User: The target is a nucleotidyltransferase domain-containing protein from Micrococcaceae.

Target sequence: MGSPKWREQPIQVTLFGSAARREMRHDSDIDLLFIVADGVGDQLYEAISDLAIDAYRLTGNDVRPMVYEVAEVHPAPIFDSIGREGVHIFGDSHWLSRQLNALTTPSLMPT

Starting nanobody, numbered sequentially: EVQLVESGGGLVQAGGSLRLSCVASGISFRSIYMAWYRQPPGNERDWVATILFKPTEYADSVKGRFTVSRDNAKNTLYLQMNSLEPEDTATYYCWDNNYDIWGQGTLVTVSS

Predicted complex (target, then binder):
């Protein structure tokens, strides 16, 4: 990650979908979640795009990056699935779970 | 809520051109992986083109005639369709990988 394309790095990268479940077929997609900082520059988006293209050329499988900035992360069924089945690739392996817990944990009020 | 809305479809003569738009709302167009599909009458939905941050791939049947592009400032994905043929008649959809959502589609009819 020393090239200009990777000067900003993802916070978390996680494999999900059929590849994470070890259910890959020859024509299966490779699904990757990227969590990135708010307001991250275009160079990081371009680097992720180039990574997906390069990975397709190496594997023959379509590579589908899903990119979320921190502020976009919200409770959703896809993140529950990633939390259960995801395979850690890069960065903070617990960022997503901590963020979702913070968003869904109610404030406790004494009765 | 994230929504995709296609527009720009209509009736066009063979050999003509159309530009389709797909406007995303509810996001600041942070989706990196998007695509155009089309569904000819009575047929399955077929892949047309994929764009990551920049144009990536086209179906063989449209290569050289169709161009996908995006304008991140307007949260808009475009499909420029040139040299249209009657076989291009279909409802055209945009799709977003981040939310796995489709627009409602825009109908393109190419008359001979």
């Amino acid at each position: 990650m020393g090239s200009p394309k990777w000067r900003e790095q993802p916070i978390q990268v996680t494999l999900f979908g059929s590849a994470a479940r070890r259910e890959m077929r020859h024509d299966s997609d490779i699904d990757l979640l990227f969590i990135v900082a708010d307001g991250v520059g275009d160079q990081l988006y371009e680097a992720i795009s180039d990574l997906a293209i390069d990975a397709y050329r190496l594997t023959g499988n379509d590579v589908r990056p899903m990119v979320y900035e921190v502020a976009e992360v919200h409770p959703a069924p896809i993140f529950d699935s990633i939390g259960r089945e995801g395979v850690h690739i890069f960065g903070d392996s617990h960022w997503l779970s901590r963020q979702l817990n913070a968003l869904t944990t109610p404030s406790l009020m004494p009765t | 809520e994230v929504q995709l809305v296609e527009s720009g479809g209509g009736l066009v003569q063979a050999g003509g051109s159309l530009r389709l738009s797909c406007v995303a709302s509810g996001i600041s167009f942070r989706s990196i992986y998007m695509a155009w599909y089309r569904q000819p009458p009575g047929n399955e939905r077929d892949w047309v083109a994929t764009i990551l941050f920049k144009p990536t791939e086209y179906a063989d049947s449209v290569k050289g005639r169709f161009t996908v592009s995006r304008d991140n400032a307007k949260n808009t994905l475009y499909l420029q369709m040139n040299s249209l043929e009657p076989e291009d008649t279909a409802t055209y959809y945009c799709w977003d990988n981040n939310y796995d959502i489709w627009g409602q589609g825009t109908l393109v009819t190419v008359s001979s």

Expert: All structures and binding changes here are computational predictions, not measurements.

User: What happens with R30→L and Y33→F in the binder's CDR1?

Expert: R30 grazes target Y45 and E69, while Y33 hydrogen-bonds to target D62 and packs against R64 and P65. The candidate ranks far worse, with no reliable pose. Losing the tyrosine hydroxyl may matter, but either substitution could be responsible.

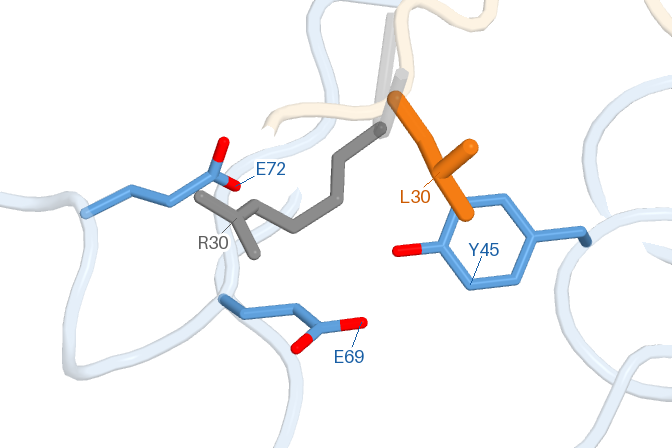
R30→L overlaid on the starting pose near target Y45, E69 and E72, with the old side chain gray, the new orange and the target blue. Throughout, dashed lines are the polar contacts of just the one model drawn; the text follows the consensus of the predictions, so the two can differ.

User: What about K54→R in CDR2?

Expert: K54 forms a salt bridge with target D50. The ranking is about level, so the parent stays. Arginine pairs with target E46 instead, apparently trading one acidic partner for another.

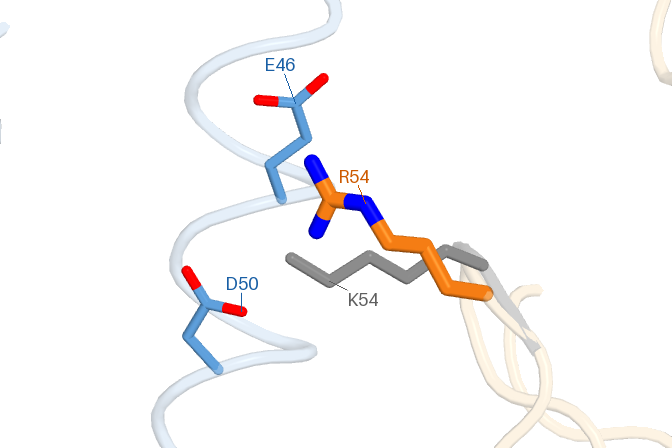
K54→R with target E46 and D50.

User: And L52→M, also in CDR2?

Expert: L52 rests against target S49 and P65. The calculation has no real preference, and leucine remains. Methionine also reaches target A52 and I53, but binder W95 loses its packing on target R64, perhaps cancelling the gain.

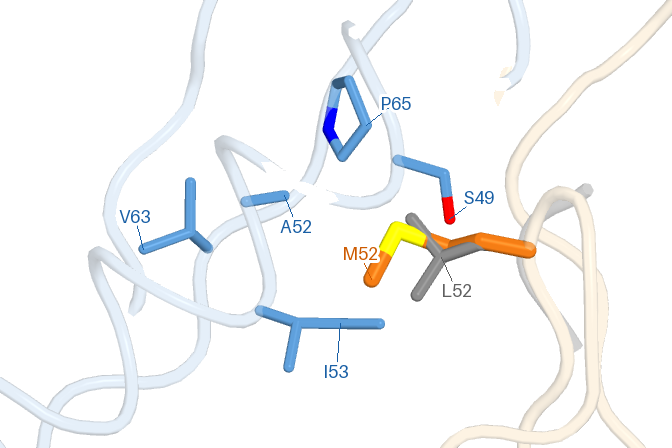
L52→M with target S49, A52, I53 and P65.

User: How do P55→N and E57→I fare in CDR2?

Expert: P55 has no consistent contact, and E57 lies against target Y56. This candidate ranks far better and becomes the parent. N55 hydrogen-bonds to target S49 and D50, both new residues pack against I53, and I57 keeps the Y56 contact. The backbone of binder L52 also gains a hydrogen bond to target S49, and binder Y37 gains one to R64. An amide plausibly suits the helix's polar groups and isoleucine its hydrophobic ones, though the credit cannot be divided.

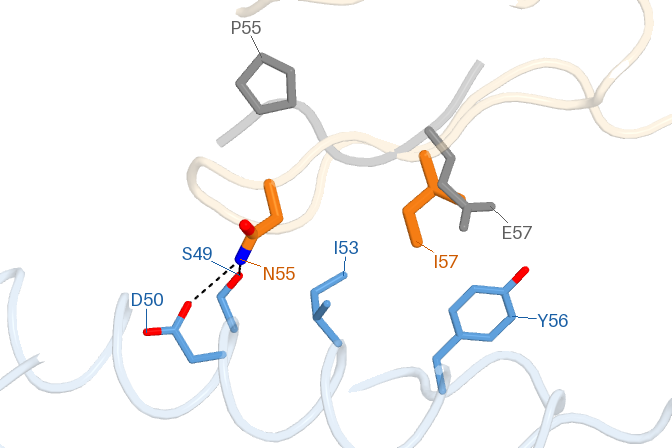
P55→N and E57→I with target S49, D50, I53 and Y56.

User: What of Y33→N with N97→I in CDR3?

Expert: Y33 hydrogen-bonds to target D62, N97 to the backbone of P65, and both touch R64. The pair is strongly disfavored and yields no dependable pose. Removing the ring and the amide together leaves the cause uncertain.

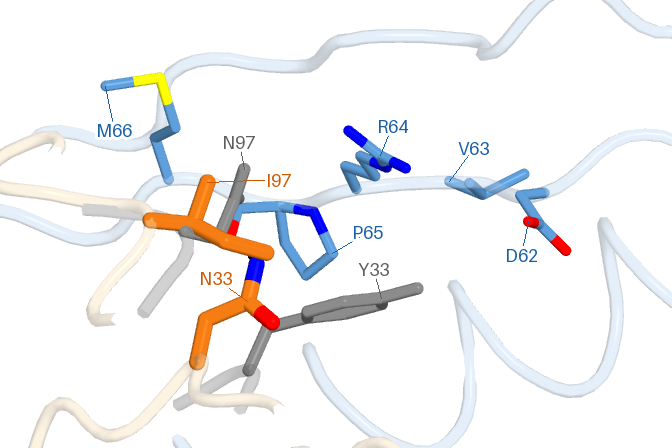
Y33→N and N97→I with target D62, R64 and P65.

User: Suppose CDR1 takes I32→V and Y33→L?

Expert: I32 nestles among target Y45, I48, S49, P65 and V67, while Y33 engages D62 and R64. The result ranks far worse. Valine keeps only Y45 and V67, leucine only R64, and binder I57 loses its packing. The smaller side chains probably underfill this surface, and leucine cannot hydrogen-bond to D62.

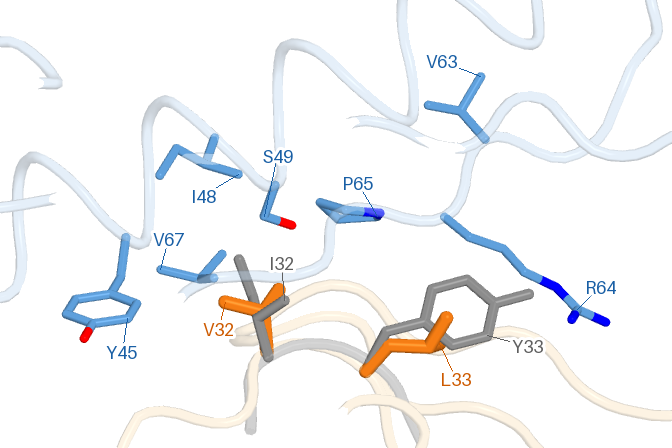
I32→V and Y33→L with target Y45, I48, R64 and V67.

User: What does Y33→D do alone?

Expert: It replaces the tyrosine that bonds to target D62 and leans on R64. The candidate ranks worse. Aspartate only brushes R64 and P65, and the D62 bond disappears. A short acid likely offers too little packing and is a poor partner for another acid.

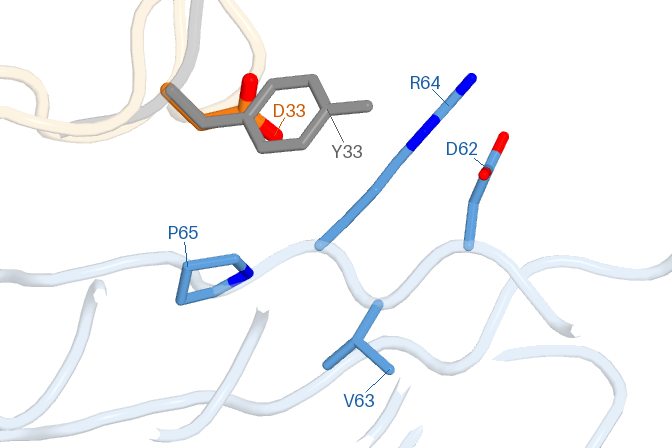
Y33→D with target D62, R64 and P65.

User: And Y33→F together with L52→T?

Expert: Y33 contacts target D62 and R64; L52 packs against S49, I53 and P65, with its backbone bonded to S49. The calculation heavily disfavors the combination, and no trustworthy pose emerges. The missing hydroxyl at 33, reduced hydrophobic bulk at 52, or both could explain it.

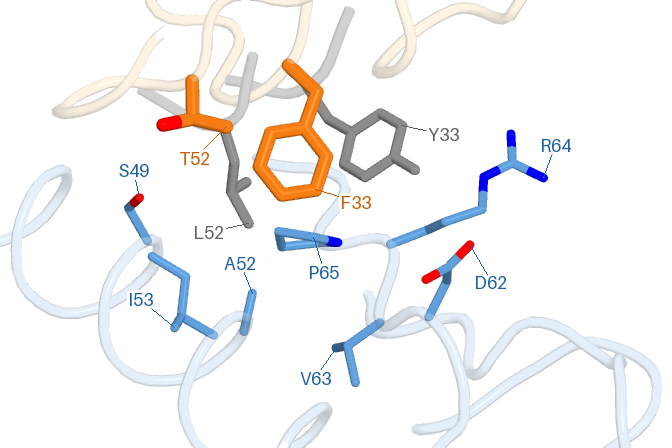
Y33→F and L52→T with target S49, I53, D62 and P65.

User: How about Y99→M in CDR3?

Expert: Y99 only skims target Y68. The ranking hardly moves, and the parent is kept. Methionine skims the same residue, suggesting a peripheral position.

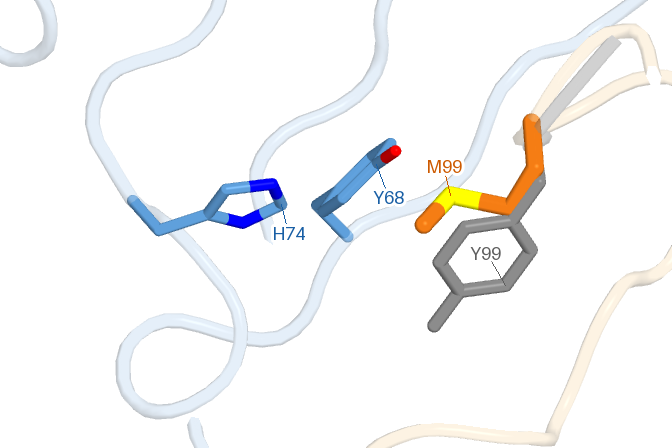
Y99→M with target Y68 and H74.

User: What comes of N97→W?

Expert: N97 touches target R64 and hydrogen-bonds to the P65 backbone. The candidate ranks about the same and is not adopted. Tryptophan spreads over target F16, D31, R64 and M66 and bonds to the R64 backbone. However, binder Y37 loses its bond to target R64 and binder N98 its packing on M66, which may offset the added surface.

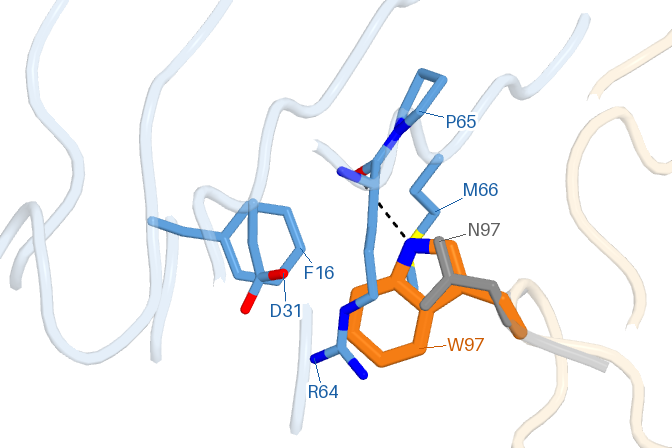
N97→W with target F16, D31, R64 and M66.

User: What about L52→I?

Expert: L52 sits against target S49, I53 and P65, its backbone bonded to S49. Isoleucine is favored, making this the new parent. It keeps those contacts and adds target A52; binder Y33 regains target P65, although binder Y37 loses its bond to R64. Methionine also reaches A52 without benefit, so isoleucine's branched shape may be what helps.

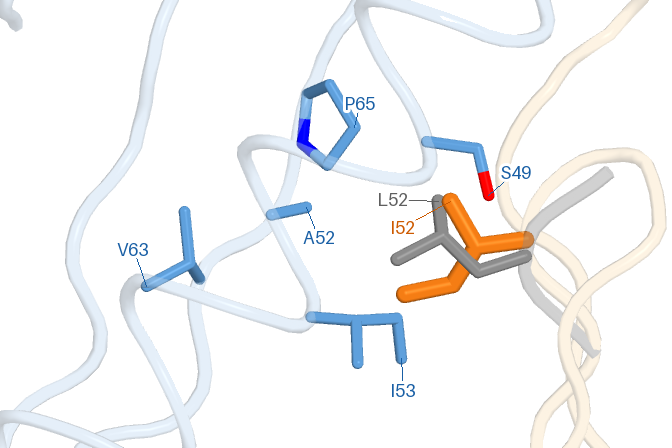
L52→I with target S49, A52, I53 and P65.

User: How does Y33→P with N97→Y do?

Expert: Y33 bonds to target D62 and covers R64 and P65, while N97 bonds to the P65 backbone. This ranks far worse, without a credible pose. Since position 97 tolerates tryptophan, suspicion falls on proline, which removes tyrosine's contacts and restricts the backbone, but the pairing prevents a firm conclusion.

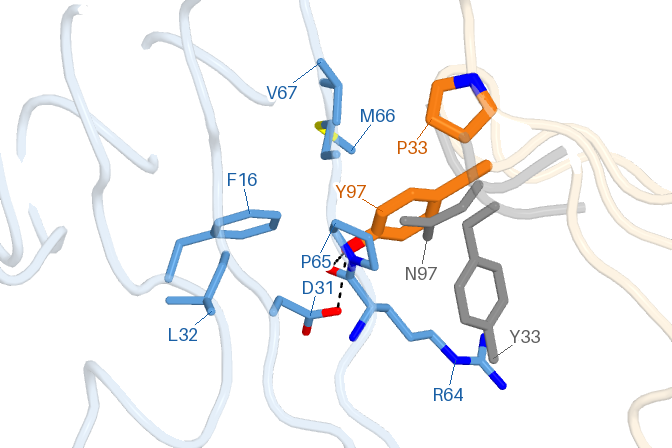
Y33→P and N97→Y with target R64, P65 and M66.

User: And N55→R?

Expert: N55 hydrogen-bonds to target S49 and D50 and touches I53. The calculation strongly disfavors arginine. It forms a salt bridge with D50 and still touches I53, but S49 loses its bonds to both this side chain and the binder's I52 backbone. Binder R30 also loses links it makes in the parent to target V40 and D42. The longer side chain probably unsettles the fit, despite its complementary charge.

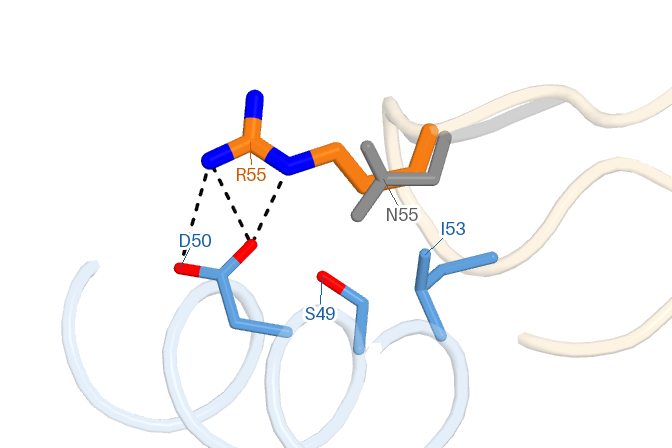
N55→R with target S49, D50 and I53.

User: What does I57→L change?

Expert: I57 packs against target I53 and Y56. The two rank roughly alike, so isoleucine stays. Leucine keeps the same partners, suggesting that either aliphatic shape fits, although some contacts elsewhere slip.

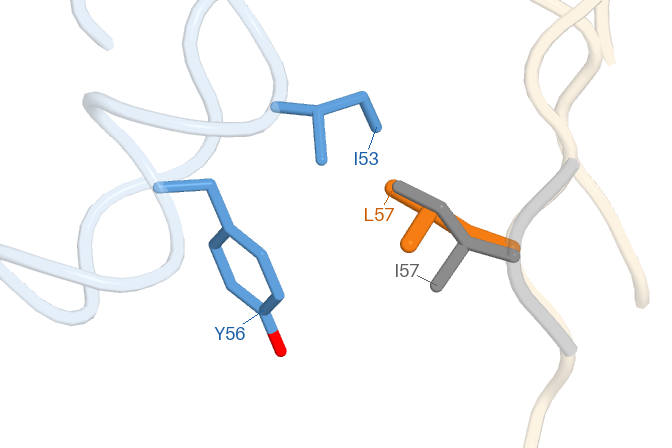
I57→L with target I53 and Y56.

User: What about I32→W plus N55→Y?

Expert: I32 lies among target Y45, I48, P65 and V67, and N55 bonds to S49 and D50. The candidate falls far below the parent in rank and has no well-defined pose. Either large ring could crowd its site.

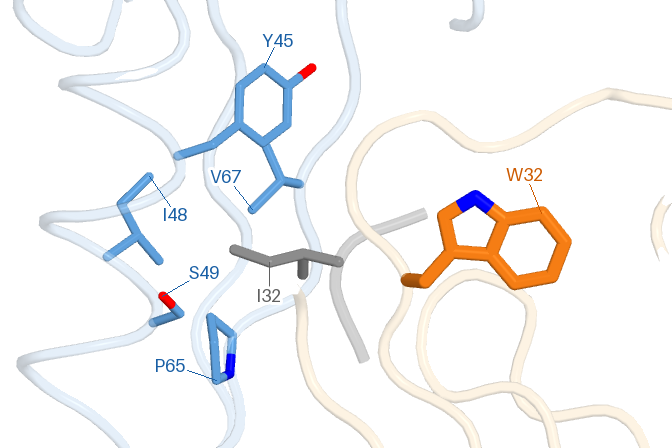
I32→W with target Y45, I48, P65 and V67.

User: And I32→S with I57→F?

Expert: I32 fills the hydrophobic patch around target Y45 and V67, while I57 meets I53 and Y56. These substitutions are sharply disfavored, and the pose is unresolved. Serine may leave the patch uncovered, or phenylalanine may be too bulky at 57.

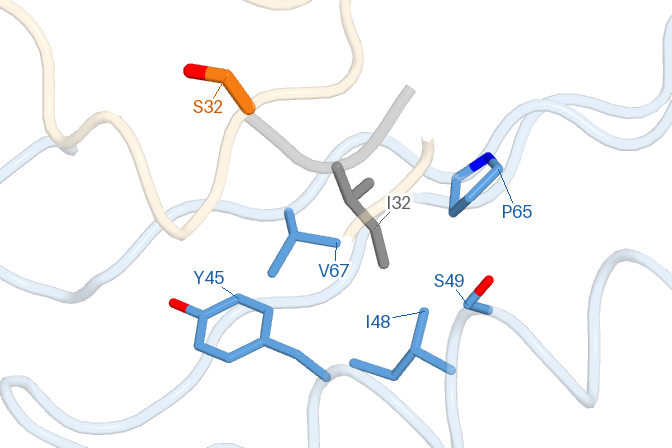
I32→S with target Y45, I48, P65 and V67.

User: How does Y99→T compare?

Expert: Y99 lightly touches target Y68, E72 and H74. The ranking is essentially unchanged, as is the parent. Threonine makes no lasting contact, again suggesting that this side chain contributes little.

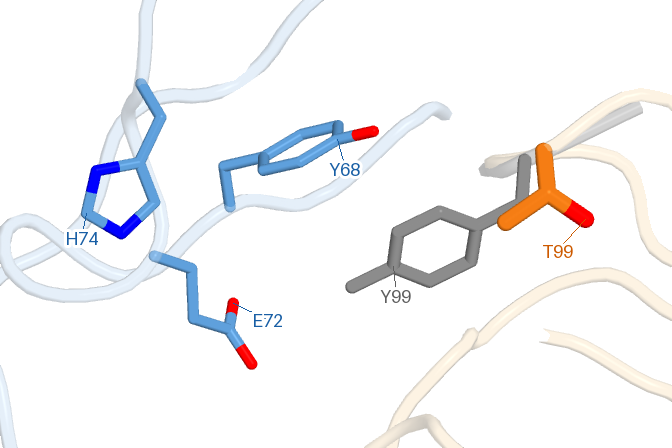
Y99→T with target Y68, E72 and H74.

User: What happens with R30→Y in CDR1 and F53→I in CDR2?

Expert: In this parent, R30 forms salt bridges with target D42 and E69, bonds to the V40 backbone and packs against Y45. F53 lies over target D42, Y45 and E46. The pair ranks far worse. Y30 retains only Y45, and the binder's new I53 touches Y45 and S49. Losing the positive charge, the broad ring or both likely accounts for the drop.

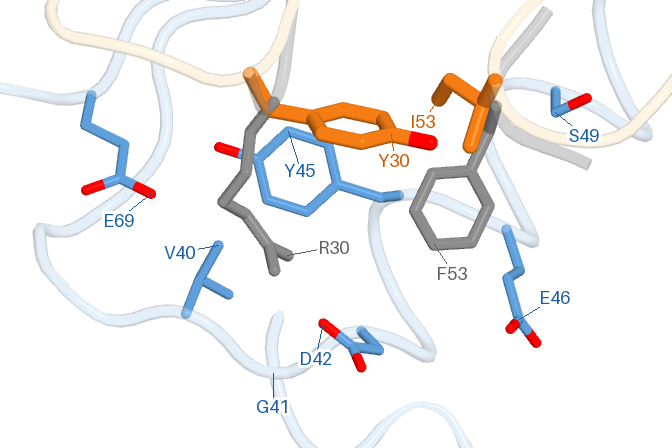
R30→Y and F53→I with target D42, Y45, E46 and E69.

User: Which design ranks best overall?

Expert: The parent carrying L52→I, P55→N and E57→I. It ranks far better than the start, with a confidently predicted interface.

Final sequence: EVQLVESGGGLVQAGGSLRLSCVASGISFRSIYMAWYRQPPGNERDWVATIIFKNTIYADSVKGRFTVSRDNAKNTLYLQMNSLEPEDTATYYCWDNNYDIWGQGTLVTVSS

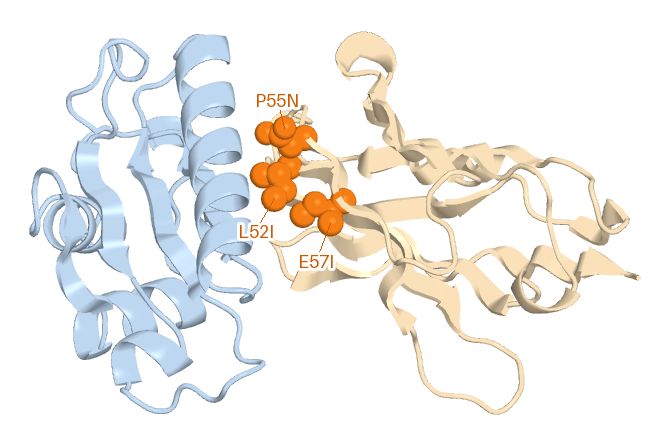
The final complex, with the target pale blue, the binder pale orange and the substituted side chains as orange spheres.

User: What does this target want from a binder?

Expert: Along the target helix, the predictions favor isoleucine at binder 52, a compact hydrogen-bonding asparagine at 55 facing target S49 and D50, and isoleucine or leucine at 57 against target I53 and Y56. They also favor tyrosine at 33, offering a hydroxyl to target D62 and a ring to R64 and P65.

Keeping the binder's hydrophobic I32, cationic R30 and aromatic F53 looks preferable, though these change only in paired substitutions. In CDR3, binder W95 packs against target R64, while N97 and N98 hydrogen-bond along the target's P65 to Y68 strand; W95 and N98 are untested. Binder positions 54, 97 and 99 accept some variation.

The calculation argues against replacing Y33, putting arginine at 55, or markedly resizing residue 32. Extra contacts or a new salt bridge seem to help little when they displace existing hydrogen bonds.